Engineer: How does a small protein grip a surface where exposed hydrophobic side chains sit among lysines and an arginine? That is the problem posed by this SCP2 sterol-binding domain-containing protein from a Deltaproteobacteria bacterium.

The target sequence is MLGDTKAKGGKKLMSVSTPREFMVDVLPAKLNADPARLAGLDVSILLNIKGDEGGDWVIRIKEQKVEVYEGEIDKPTINIKIKDSDYVKLVNGELSGPRAFMTGKLKFKGDMSAALKLQKLGII

The starting minibinder is SYEDFIKLLYENLYREGITLDEILKSIEYLKNGPDDDDEEFGNKYNADIMDEVYEYFKEEEKKRQ

Co-folded model of the target and the binder:
Amino acid sequence: MLGDTKAKGGKKLMSVSTPREFMVDVLPAKLNADPARLAGLDVSILLNIKGDEGGDWVIRIKEQKVEVYEGEIDKPTINIKIKDSDYVKLVNGELSGPRAFMTGKLKFKGDMSAALKLQKLGII
Amino acid sequence: SYEDFIKLLYENLYREGITLDEILKSIEYLKNGPDDDDEEFGNKYNADIMDEVYEYFKEEEKKRQ
């Protein structure tokens, strides 16, 4: 009768409702838990998220560590612009980066190679 | 590289089932539709890149025919 709720090691569903939840509660913990994936990266990302749940966020990756903070930075490696609801869909897996770019929902400027790596890391 | 970025966009969009016509319509929207007043980069930047993705799609279609 009871479901099989004790399946340890199974998929843990974590969906966020706002960009802040992802930036504060998810992304730093996810990336800093596996520093090897950050090897060789020295980049800064400025994420301009529009809407009531948005904000300007900086993601700094250097020396295999990730810092995420609300703010601005001059001359980021890549600058990304996206609406708050679209970013939530993107990080929850409901909207792909390439599709968001094709339709203009995601705009970016900067290093193309960095964009590829950020997608692999789940940042966009 | 720039070329690798174009190829990645192509491969992902193709895998998702996006057609050549859908890409054309998206480019048309980006160039002629409502634009953000986000002055540093807007829909035209995406459109320029998508123009190259469109050409990549056309070249790959030729290889299948």
């Amino acid at each position: 009768m009871l479901g099989d709720t004790k399946a340890k090691g199974g998929k843990k569903l974590m969906s966020v409702s706002t960009p802040r939840e992802f930036m504060v509660d998810v992304l730093p913990a996810k990336l800093n838990a596996d520093p090897a994936r950050l090897a060789g990266l020295d980049v800064s990302i400025l994420l301009n998220i529009k809407g009531d749940e948005g904000g300007d966020w900086v993601i700094r990756i250097k020396e295999q560590k990730v810092e995420v903070y609300e703010g601005e930075i001059d001359k980021p490696t890549i600058n990304i612009k996206i609406k708050d609801s679209d970013y939530v869909k993107l990080v929850n897996g409901e909207l792909s980066g390439p599709r968001a770019f094709m339709t203009g929902k995601l705009k970016f400027k900067g290093d193309m190679s960095a964009a590829l790596k950020l997608q692999k890391l789940g940042i966009i | 590289s720039y070329e690798d970025f174009i190829k990645l966009l192509y491969e992902n969009l193709y895998r998702e089932g996006i057609t050549l016509d859908e890409i054309l319509k998206s480019i048309e929207y980006l160039k002629n539709g409502p634009d953000d007043d986000d002055e540093e980069f807007g829909n035209k930047y995406n459109a320029d890149i998508m123009d190259e993705v469109y050409e990549y799609f056309k070249e790959e279609e030729k290889k299948r025919q």

Analyst: Every structure and binding effect here is computed, not measured. The binder has 65 residues, so higher numbers belong to the target, and lower ones are the binder's unless marked otherwise.

Engineer: What do L8T and I18V do? L8 in helix 1 touches the target's L116, and I18 in the following loop touches M102.

Analyst: The pair is expected to help, and becomes the current lead. T8 keeps L116, V18 reaches R99 as well as M102, and R99 gains packing from L13 and a salt bridge from E22. Closer engagement of that arginine may explain the gain, though neither substitution is isolated.

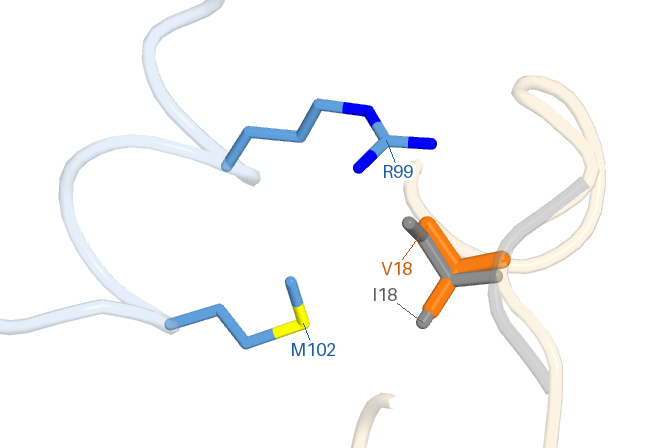
I18V beside R99 and M102, with the old side chain gray, the new one orange and target residues blue. Here and below, any dashes link polar atoms that lie close in one sampled model; the description keeps to bonds found in a majority of the models.

Engineer: And the loop substitutions E40Q and F41L? E40 forms a salt bridge with K109, while F41 lies across strand residues N79, K81, K107, F108 and K109.

Analyst: They are predicted to be harmless but bring no gain, so the current lead stays. Q40 only grazes K109, and L41 keeps the ring's partners, suggesting that neither the charge nor the ring is essential.

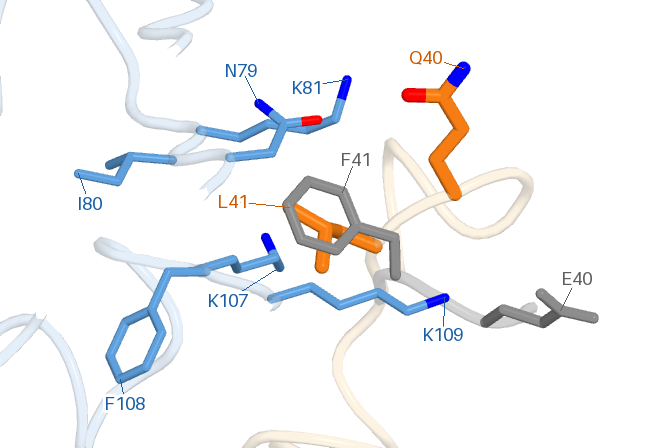
F41L and E40Q near the target's N79, K81, K107 and K109.

Engineer: What about D4V, E16R, V18T and E22R? D4 grazes L116, V18 touches R99 and M102, both glutamates pair with R99, and E16 also hydrogen-bonds to S96.

Analyst: This variant ranks far worse. V4, R16 and R22 have no steady partners, and T18 keeps only M102. Reversing two charges beside the positive R99 probably turns attraction into repulsion.

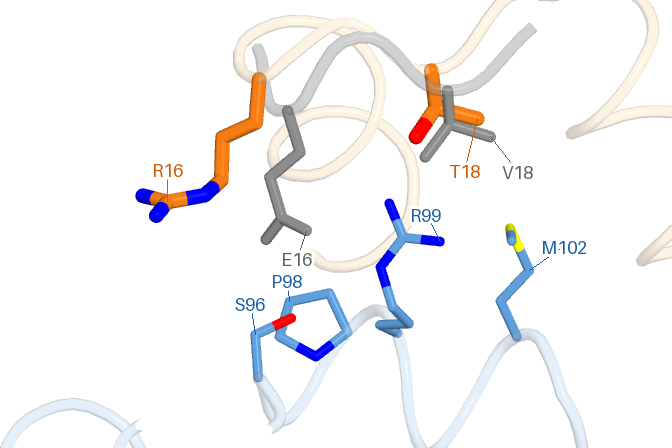
V18T and E16R near the target's S96, P98, R99 and M102.

Engineer: Suppose E16W comes with N46M. E16 holds S96 and R99; N46 in helix 3 rests against F101 and hydrogen-bonds to the backbone of F101 and L106.

Analyst: That is predicted to weaken binding greatly. W16 lies against S96 and P98, and M46 against F101 and K107, but the polar bonds at both positions disappear. Hydrophobic contact seems a poor replacement for them.

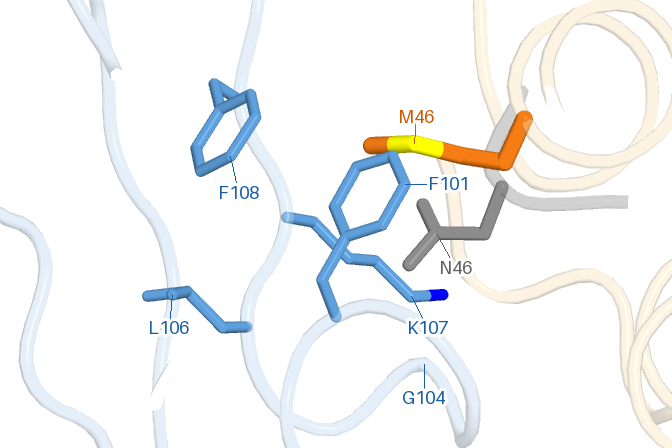
N46M near the target's F101, L106 and K107.

Engineer: How do F5K, E16D, N43I and N46R fare? F5 in helix 1 meets F108, M112 and L116, N43 hydrogen-bonds to K107, and E16 and N46 make the bonds just described.

Analyst: They are expected to hurt badly. K5 pairs with D111 but leaves F108, D16 loses the salt bridge, I43 loses K107, and R46 loses the backbone bonds. The new charge pair apparently cannot offset those losses.

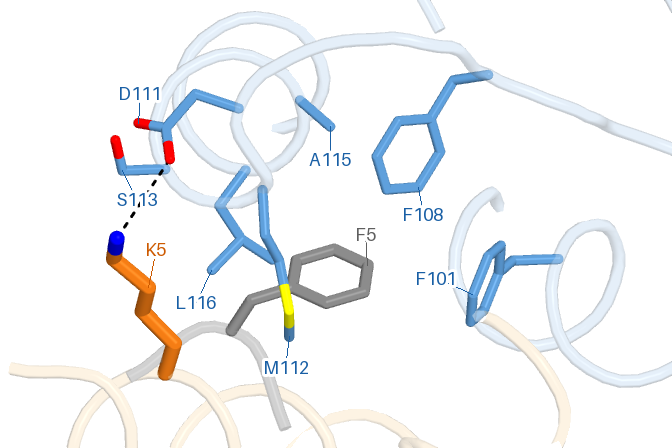
F5K among the target's F108, D111, M112 and L116.

Engineer: Consider L30M and D36S. L30 in helix 2 brushes M102, T103 and G104, and loop residue D36 pairs with the target's K50.

Analyst: The variant ranks about the same and is not kept. M30 sits more firmly against the same residues and Y45 reaches K109, while the salt bridges from positions 36 and 40 go. These contacts may matter little, or their effects may cancel.

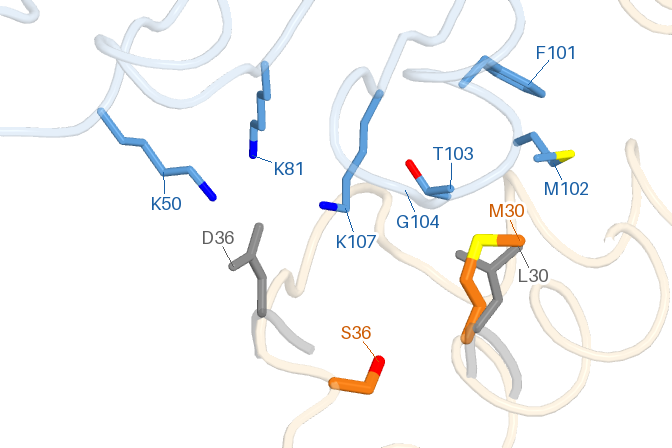
L30M and D36S with the target's K50, M102, T103 and G104.

Engineer: What if F41L, on the target's strands, accompanies I49E? I49 in helix 3 leans on F101.

Analyst: This one is predicted to bind far more weakly. The binder shifts, E49 finds no steady partner, and L41 loses K107. Since F41L is tolerated alongside E40Q, the likelier cause is placing a carboxylate beside the hydrophobic F101.

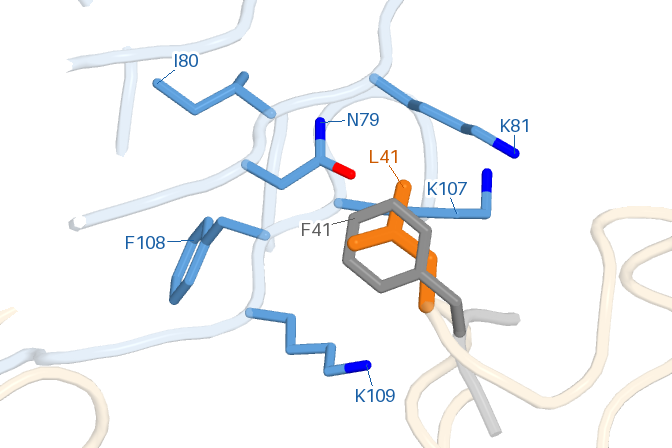
F41L against the target's N79, K81, K107, F108 and K109.

Engineer: And Y2T with V18E? Y2 touches M112, and V18 touches R99 and M102.

Analyst: Together they rank much worse. T2 leaves M112, and E18 gives up M102. E18 does pair with R99, but E22 stops doing so, so the variant seems to sacrifice packing merely to exchange salt bridges.

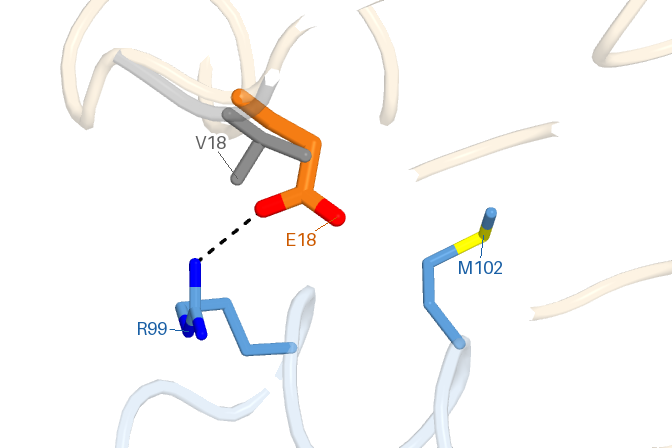
V18E beside the target's R99 and M102.

Engineer: Take Y2R, D37E, F41R and Y45V. Y2 rests on M112 and F41 on the strands, while D37 and Y45 lack steady target contacts.

Analyst: The set is predicted to strengthen binding, and all four join the current lead. R2 keeps M112, E37 and V45 remain unengaged, and V18 loses R99. R41 retains most of the strand packing and adds hydrogen bonds to the target's N48 and N79. Those bonds may outweigh repulsion from nearby K81 and K109, but the credit belongs to the group.

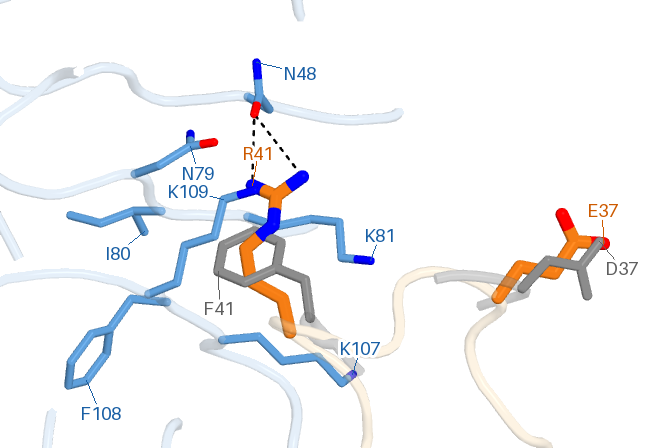
F41R and D37E near the target's N48, N79, K81 and K109.

Engineer: From there, what about L9Y and R41K? L9 in helix 1 touches P98 and F101, and R41 has those strand contacts.

Analyst: The variant ranks worse. Y9 keeps its packing and adds hydrogen bonds to the backbone of P98 and M102, but K41 loses steady contact. Positive charge alone probably cannot replace arginine's broad hydrogen-bonding group, though the bulkier Y9 may also cost something.

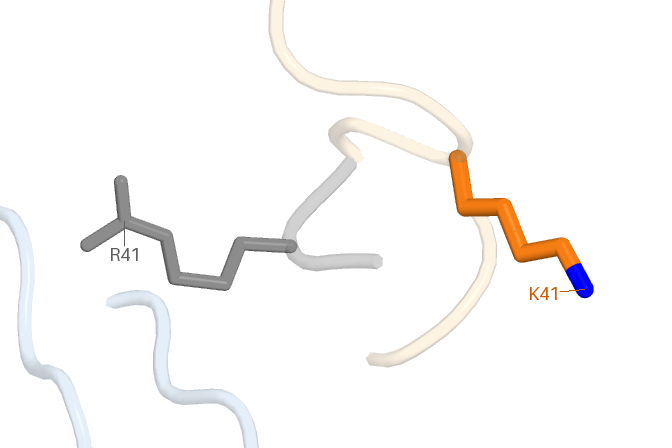
R41K, with the old binder laid onto the new pose and no target residue close enough to draw.

Engineer: What happens with R2S, E16D, N43M and N46S? R2 touches M112, E16 holds S96 and R99, N43 bonds to K107, and N46 to the target's backbone.

Analyst: They are predicted to be very harmful. S2 loses M112, D16 scarcely reaches its partners, and M43 and S46 make contact without hydrogen bonds. The side chains at 16 and 46 may simply be too short.

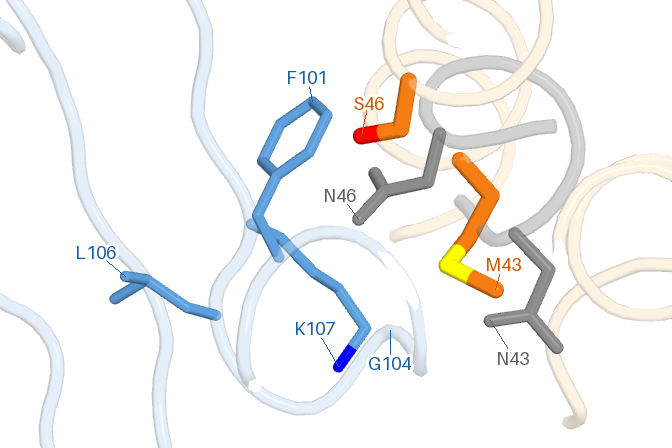
N46S and N43M near the target's F101, L106 and K107.

Engineer: And L13F, E16R, N46Q and I49R? L13 covers P98, R99 and M102, I49 now touches F101 and M112, and E16 and N46 make their usual polar bonds.

Analyst: The variant ranks far below the current lead. Its placement is too uncertain for contacts to explain why. Arginines near positive R99 and hydrophobic F101 are plausible liabilities.

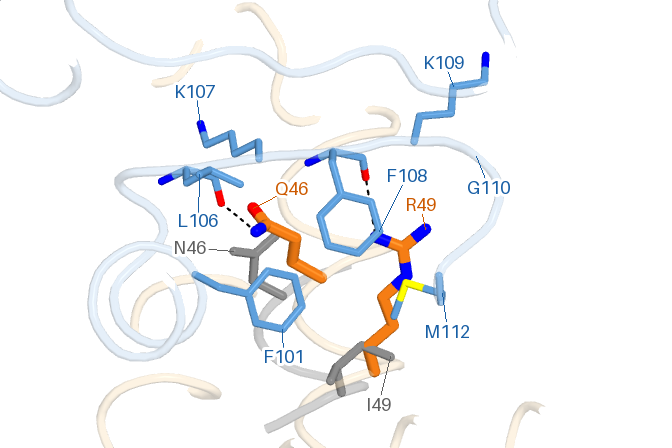
N46Q and I49R with the target's F101, L106 and M112.

Engineer: How about F5I, S26D, E40D and M50S? F5 now nestles among F101, F108, M112, A115 and L116. S26 touches M102, E40 pairs with K109, and M50 covers F101 and M102.

Analyst: Much weaker binding is predicted. I5 keeps only M112, and S50 only M102. D40 retains its salt bridge, and D26 gains one with R99 as E16 loses its own. Thinner hydrophobic packing is the likely cost.

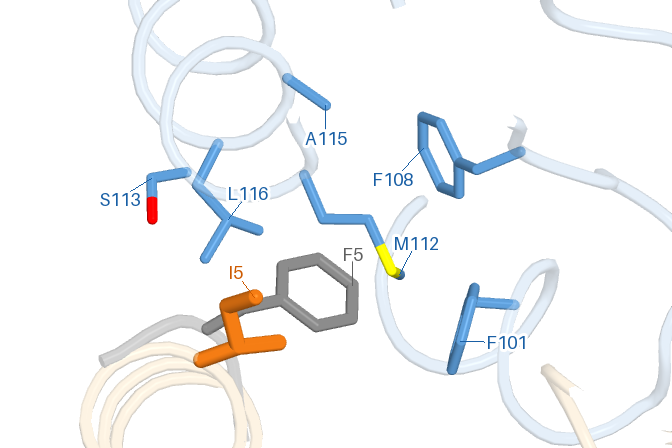
F5I among the target's F101, F108, M112, A115 and L116.

Engineer: What if F5I, in that same hydrophobic patch, comes only with N43T, at the position bonded to K107?

Analyst: That is expected to hurt. I5 touches M112, S113 and L116 but neither target phenylalanine, and T43 meets K107 without a hydrogen bond. Isoleucine seems to lack the ring's reach, although either substitution could contribute.

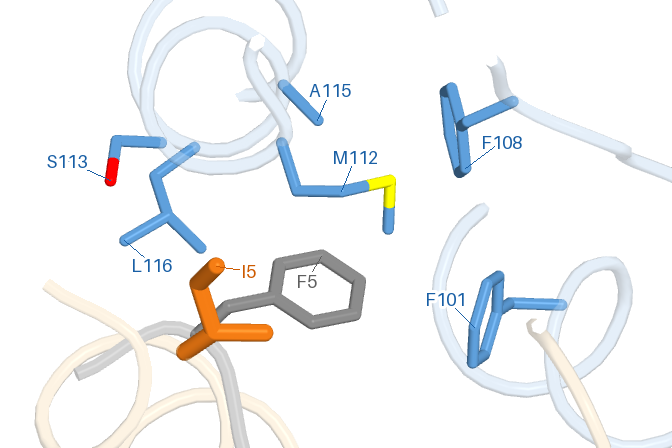
F5I with the target's F101, F108, M112, S113 and L116.

Engineer: Consider L13D, E16M, E22I and E40D. L13 covers P98, R99 and M102, E16 and E22 pair with R99, and E40 pairs with K109.

Analyst: This ranks far worse, with no reliable binding arrangement from which to read contacts. Removing both of R99's acidic partners while charging a packing position may be responsible.

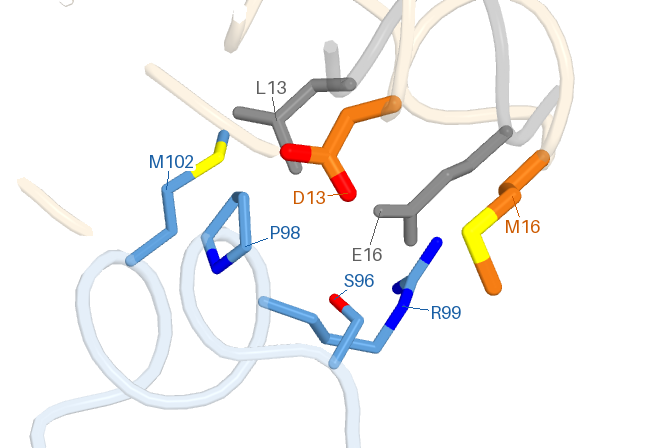
L13D and E16M with the target's S96, P98, R99 and M102.

Engineer: And L13R, V18A, E22D and R41Y? L13 and V18 share M102, E22 pairs with R99, and R41 bonds to the target's N48 and N79.

Analyst: They are predicted to weaken binding sharply. R13 puts positive charge beside R99, A18 and D22 lose steady contact, and Y41 keeps only the N79 hydrogen bond. Repulsion and shortened side chains probably combine.

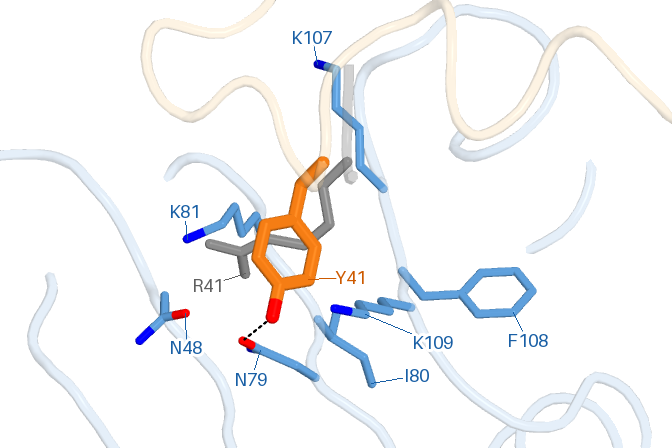
R41Y near the target's N48, N79, K81 and K109.

Engineer: What do L13Q and N46W do, given L13's packing around P98 and N46's bonds to the F101 and L106 backbone?

Analyst: They are expected to hurt greatly. The complex cannot be modelled with confidence, so the cause is conjecture: glutamine may be too polar at 13, and tryptophan too bulky at 46.

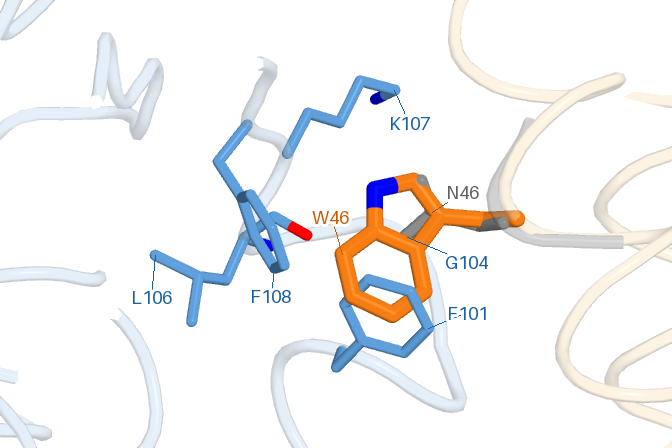
N46W near the target's F101, L106 and K107, with the variant laid onto the earlier design's pose.

Engineer: How do S1E, Y29L, L30V and N43Q compare? S1 has a backbone hydrogen bond with S113, Y29 and L30 skim the surface around T103, and N43 bonds to K107.

Analyst: The variant is predicted to bind much more weakly. E1 and Q43 lose those bonds, L29 loses contact, and V30 still only skims. E39 gains salt bridges with the target's K50 and K107, but E40 loses its own, and R41 its bond to the target's N48. The lost polar bonds may outweigh the new ones.

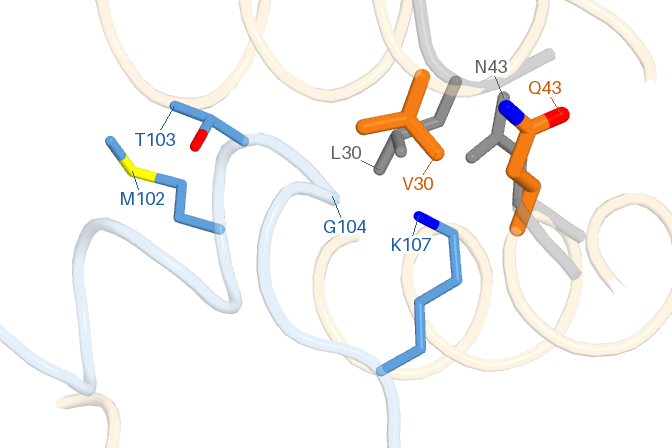
L30V and N43Q near the target's M102, T103, G104 and K107.

Engineer: Which design comes out best overall?

Analyst: The one carrying L8T and I18V plus Y2R, D37E, F41R and Y45V. It ranks better than the start, and its interface is confidently predicted.

Its sequence is SREDFIKTLYENLYREGVTLDEILKSIEYLKNGPDDEDEERGNKVNADIMDEVYEYFKEEEKKRQ

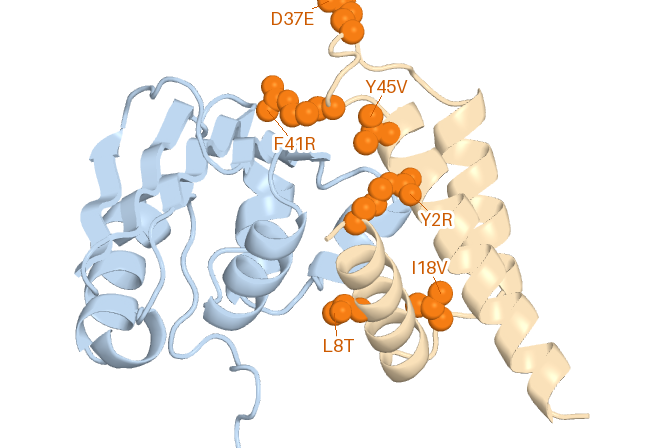
The final complex, with the target pale blue, the binder pale orange and side chains that differ from the start as orange spheres.

Engineer: So what does this target want from a binder?

Analyst: The substitutions come in groups, so individual roles are inferred. The predictions favor an aromatic F5 and hydrophobic L9, L13, V18, I49 and M50 over the target's P98, F101, M102, F108, M112 and L116. Around that core, they favor glutamates at 16 and 22 to reach R99, and asparagines at 43 and 46 to bond with K107 and the target's backbone. Position 41 appears to suit a side chain that lies across the strands, with arginine adding hydrogen bonds, while 30, 36 and 40 tolerate some change.

They disfavor charging or shrinking the hydrophobic core, placing positive residues near R99, and trading well-placed hydrogen bonds for bulk. A new salt bridge is not expected to make up for lost packing.